Interviewer: What is the target, and where does the binder sit?

Designer: It is a sialidase domain-containing protein from the PVC group of bacteria, possibly just one domain of it. A 64-residue minibinder lies against its strands and neighbouring loops. All structures and binding effects here are computed, not measured.

Interviewer: The target sequence is: MTGFQRVNGHLAKLRDGRVLFSYGDRASDFGKKGLEAMTSADGGETWTEPVRLIDWNGLDGGYPSSVQRADGQILTAYYASTLPGDPPNSYKNYHMAVIVWDPARTFSK

The starting binder, our first template, is: GITEFYANVFRDENGDLVVSMEGFPTVRPIIDRERGMVKVIFEDSPDDVLIFELPLDIFEKMAQ

Is Met62Tyr an improvement on it?

Designer: No, it's predicted to be a large step backward. In the binder's helix, Met62 lies against the target's Tyr79, Tyr94, His95 and Met96. Tyrosine loses Tyr79, although binder Lys61 gains a hydrogen bond to Tyr94. A rigid ring probably fits this spot less well than a flexible chain.

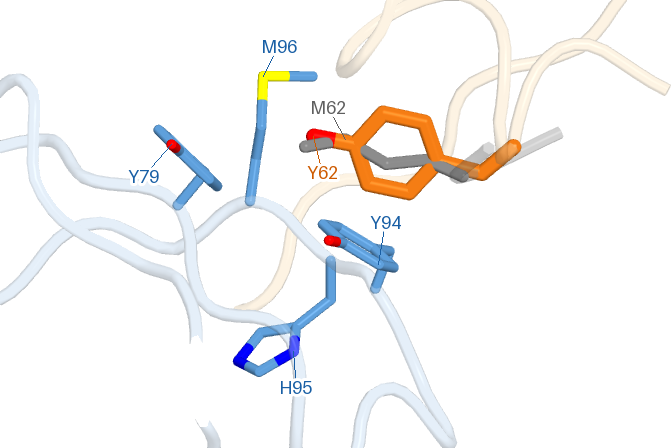
Met62Tyr beside target Tyr79, Tyr94, His95 and Met96, with the old side chain gray, the new one orange and target residues blue. In every panel, a dashed line is a polar contact in that particular model; the text goes by what most predictions agree on, which may be fewer bonds.

Interviewer: Is Leu54Thr+Met62Trp+Gln64Glu worse at binding than the template?

Designer: Yes, it is predicted to be far worse, and the model cannot place the binder reliably. Originally, strand residue Leu54 only grazes the target and terminal Gln64 makes no lasting contact. Another large ring at 62 is a plausible culprit, but the three replacements can't be separated.

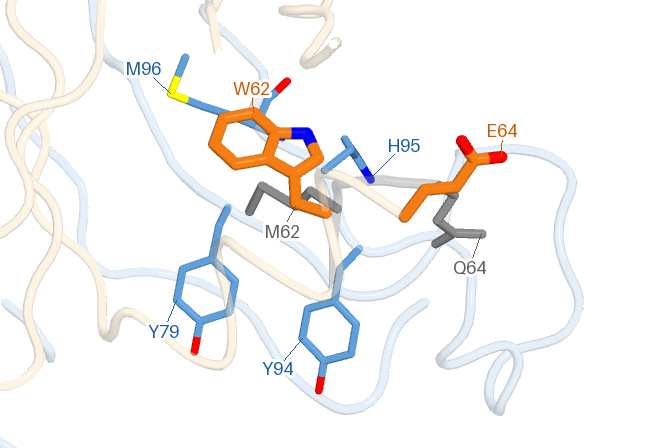
Met62Trp and Gln64Glu, with target Tyr79, Tyr94, His95 and Met96.

Interviewer: True or false: Glu4Leu+Ala7Ile+Phe52Leu weakens binding.

Designer: True, predicted binding weakens. In the binder's first strand, leucine cannot make Glu4's hydrogen bond to target Tyr78. Loop residue 7 keeps its backbone bond to Met96 and adds contact with Ala97 and Val98, but strand residue 52, without its ring, loses Tyr63 and Tyr78. The losses may outweigh the gain.

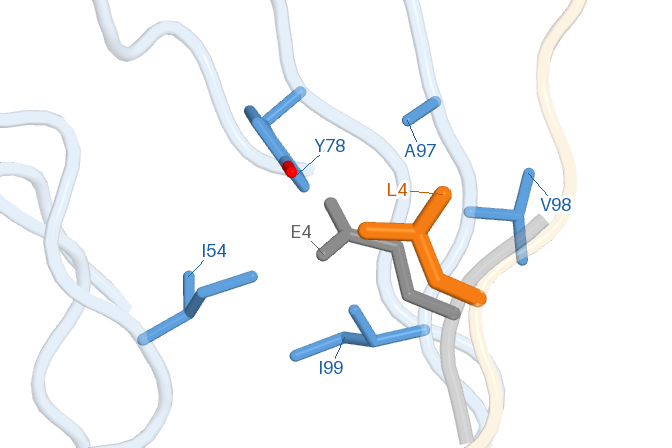
Glu4Leu, with target Tyr78, Ala97 and Ile99.

Interviewer: Would Ile2Met+Asp48Glu+Ile58Tyr bind better or worse?

Designer: Worse, by prediction. Ile2, in the opening loop, rests against target Leu53, Ile99 and Trp101, and methionine gives up Ile99. Strand residue 48 still meets Arg69, while helix residue 58 adds Asp60 to its contacts with Tyr79 and Tyr94. Some packing slips elsewhere too, so no single cause stands out.

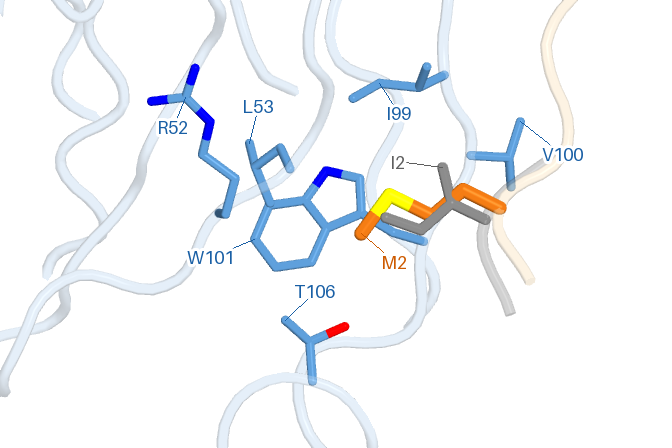
Ile2Met, with target Leu53, Ile99 and Trp101.

Interviewer: Does Ile2Val improve on the template?

Designer: No, it's predicted to be on par. The shorter valine keeps target Ile99 but no longer reaches Leu53 or Trp101, which suggests those contacts add little. The template stays.

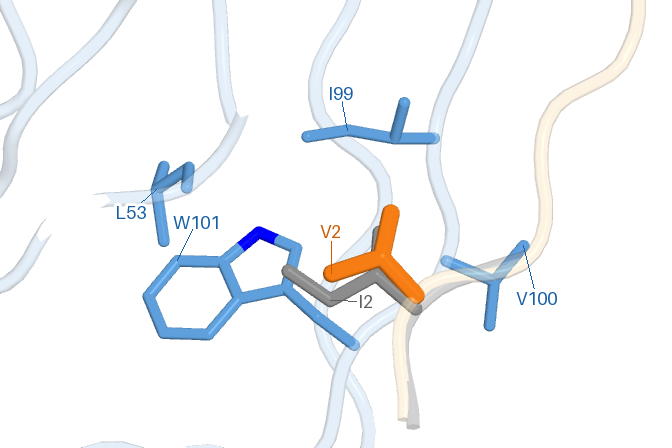
Ile2Val, with target Leu53, Ile99 and Trp101.

Interviewer: Is Phe42Arg a poorer binder than the template?

Designer: Yes, it is modelled as poorer. Phe42 extends from a binder strand onto target Val98, whereas arginine merely brushes Leu75. Binder Leu50 also loses Leu75 and Val98, and Phe59 loses Met96. A charged group likely disturbs this shared hydrophobic patch.

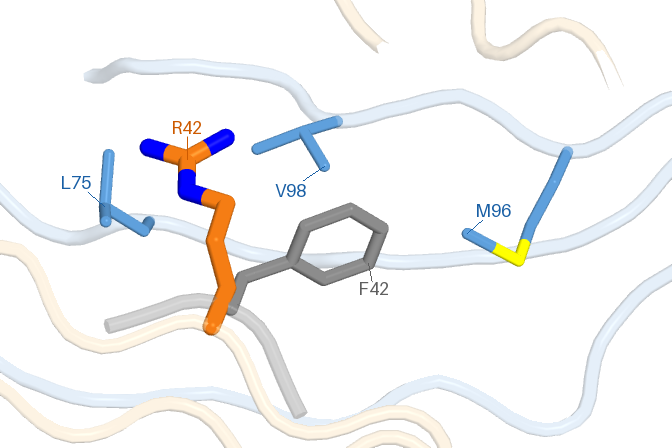
Phe42Arg, with target Leu75, Met96 and Val98.

Interviewer: True or false: Leu50Ala makes a weaker binder.

Designer: True, it is expected to be weaker. From its strand, Leu50 covers target Ser65, Ser66, Val67, Leu75, Ala77 and Val98. Alanine only skims Val67 and Leu75, and binder Phe52 loses Tyr63 and Tyr78. The small methyl group presumably leaves the space underfilled.

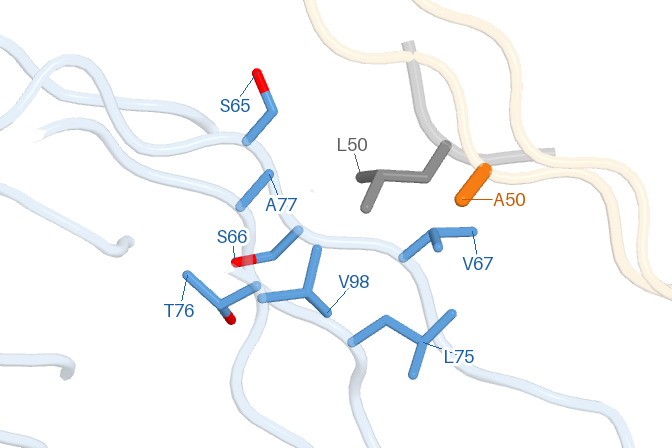
Leu50Ala, with target Ser65, Val67, Leu75, Ala77 and Val98.

Interviewer: Would Leu50Ala+Glu53Asp+Lys61Phe bind better or worse than the template?

Designer: Neither; the prediction is about the same. Ala50 again makes little contact, strand residue 53 remains marginal, and Phe61 in the helix leans on target Tyr94 as lysine does. Binder Asp47 gains a salt bridge with target Arg15. Something apparently offsets the missing leucine, but this round can't say what. The template is unchanged.

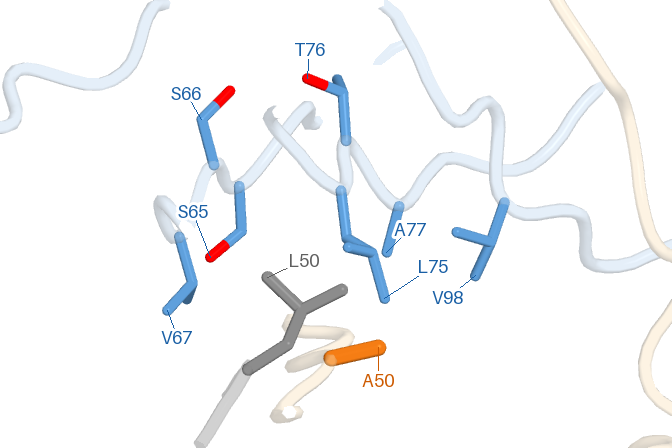
Leu50Ala, with target Val67, Leu75 and Val98.

Interviewer: Is Tyr6Glu an improvement?

Designer: No, its computed binding is level with the template's. Tyr6, in the first strand, touches target Leu83, His95 and Ala97, and glutamate retains only His95. The ring seems dispensable despite the surface it covers.

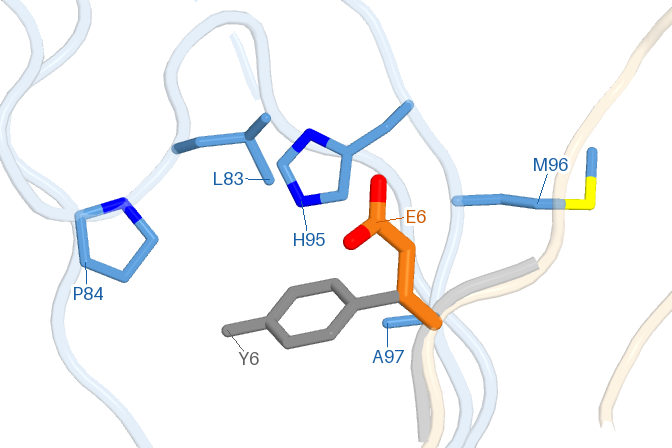
Tyr6Glu, with target Leu83, His95 and Ala97.

Interviewer: Is Asp48Val worse at binding?

Designer: No, it is predicted to be better. Asp48 lies against target Arg69 without forming a salt bridge. Valine keeps that contact and adds Val67, while binder Asp44 now makes a salt bridge with Arg69. A branched nonpolar side chain suits a strand, and may leave the arginine free to pair with Asp44. This becomes the template.

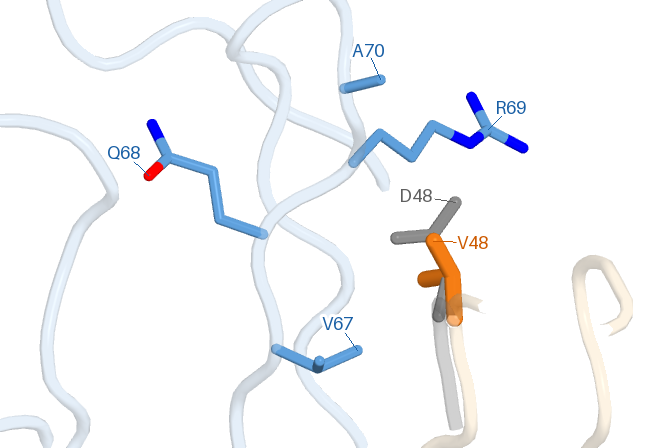
Asp48Val, with target Val67 and Arg69.

Interviewer: True or false: Phe5Ile+Met21Ala+Ile51Asn weakens that template's binding.

Designer: False, predicted binding strengthens. Strand residues 5 and 51 keep their backbone hydrogen bonds to target Val98 and Ser65, respectively. Residue 5 loses Val100 and loop residue 21 loses Val98, but binder Phe24 now reaches Leu75 and Val98, and Phe42 reaches Ala77. Smaller side chains may let those rings settle in, though no one replacement can take the credit. All three join Val48 in the template.

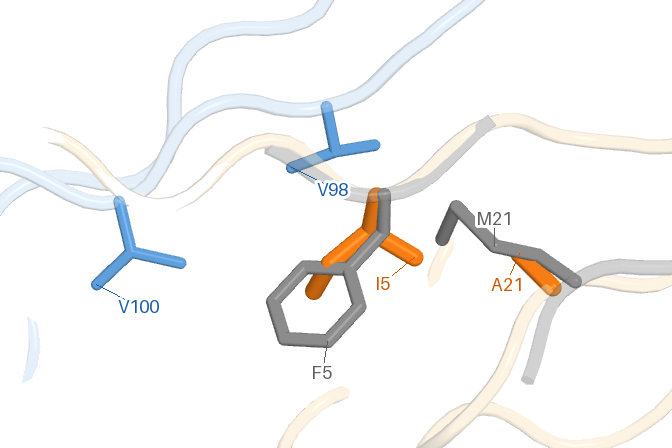
Phe5Ile and Met21Ala, with target Val98 and Val100.

Interviewer: Would Glu4His bind better or worse?

Designer: Neither; it is modelled as much the same. Histidine gives up the hydrogen bond to target Tyr78, keeps Ile99 and adds Ile54. Either the exchange is even or that bond matters little. Glu4 stays.

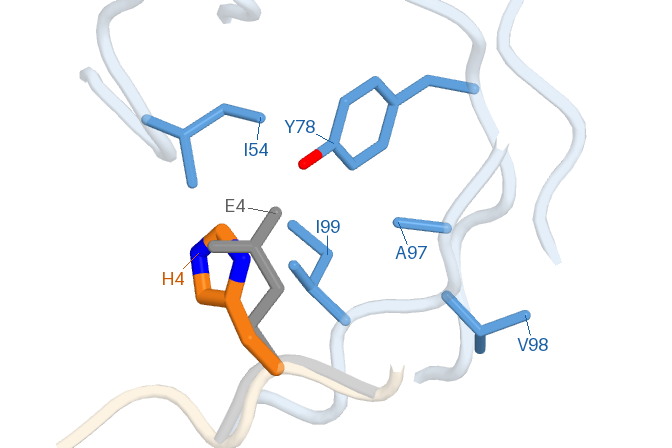
Glu4His, with target Ile54, Tyr78 and Ile99.

Interviewer: Is Val9Ala+Phe52Ile+Pro55Leu an improvement?

Designer: No, the prediction shows a large drop. Strand residue 9 loses its light touch on target Met96. Ile52 keeps Ala77 and Met96 but loses Tyr63 and Tyr78, and strand residue 55 lets go of Tyr63 too. Both variants lacking the Phe52 ring fare worse, which hints that it matters, but each carries other replacements.

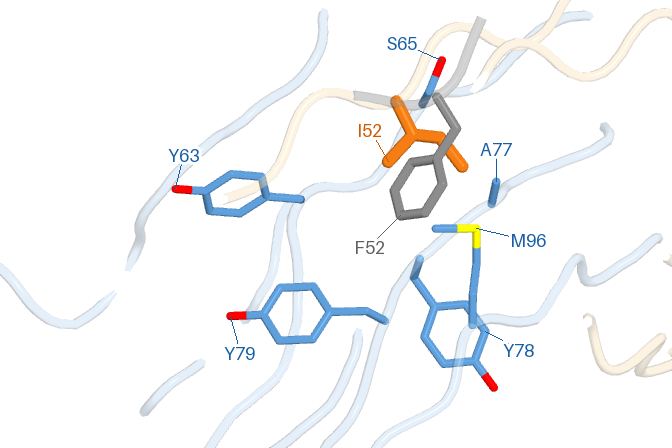
Phe52Ile, with target Tyr63, Ala77, Tyr78 and Met96.

Interviewer: Is Glu53Phe worse than the template?

Designer: No, it is computed to be equivalent. Both side chains only graze target Tyr63 and Ser65. Neighbouring side chains in a strand point opposite ways, so this one probably faces away from the surface that binder Phe52 covers.

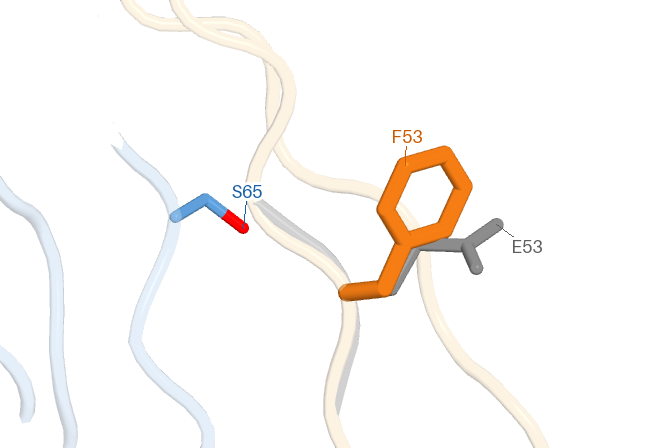
Glu53Phe, with target Ser65.

Interviewer: True or false: Ile2Gln makes a weaker binder.

Designer: False; predicted binding barely shifts. Glutamine keeps target Trp101 and trades the packing against Leu53 and Ile99 for a hydrogen bond to Leu53's backbone. Binder Glu4 also loses its bond to Tyr78. Position 2 appears to accept polar and nonpolar residues alike.

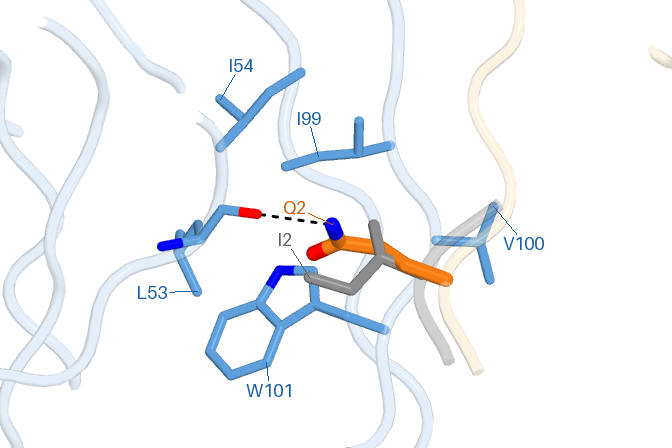
Ile2Gln, with target Leu53, Ile99 and Trp101.

Interviewer: Would Gly1Ser bind better or worse?

Designer: Neither; about the same is expected. At the binder's tip, glycine skims target Val100, Trp101 and Arg105, and serine skims only Val100 and Arg105. Such slight contact probably leaves little to gain or lose.

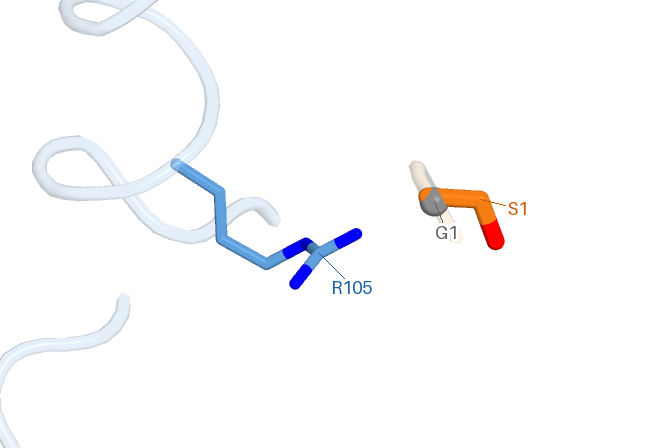
Gly1Ser, with target Arg105.

Interviewer: Which design comes out best overall?

Designer: The one carrying Phe5Ile+Met21Ala+Asp48Val+Ile51Asn. Its interface is modelled with confidence, and it is predicted to bind better than the start.

Its sequence is: GITEIYANVFRDENGDLVVSAEGFPTVRPIIDRERGMVKVIFEDSPDVVLNFELPLDIFEKMAQ

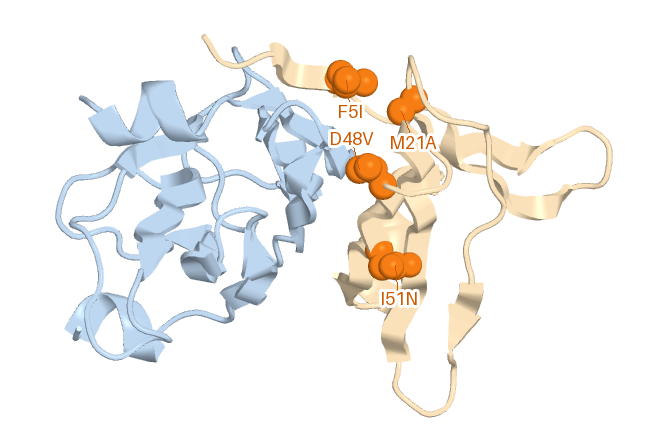
The whole final complex, with the target pale blue, the binder pale orange and side chains that differ from the start as orange spheres.

Interviewer: So what does this target want from a binder?

Designer: The predictions favor backbone pairing alongside well-fitted hydrophobic side chains. Binder residues 3, 5 and 7 hydrogen-bond to the target's Val100, Val98 and Met96, and residue 51 to Ser65. Binder Phe24, Phe42, Leu50 and Phe52 cover the surface around target Leu75, Ala77, Met96 and Val98, with smaller residues at 5 and 21 possibly making room. The models also favor flexible methionine at binder position 62, and valine at 48 with Asp44 nearby to meet target Arg69.

They argue against large rings at 62, arginine at 42, alanine at 50 without compensation and, less certainly, removing the ring at 52. Binder positions 1, 2, 4, 6 and 53 each tolerate a lone replacement with no predicted gain, so they look like the places with most freedom.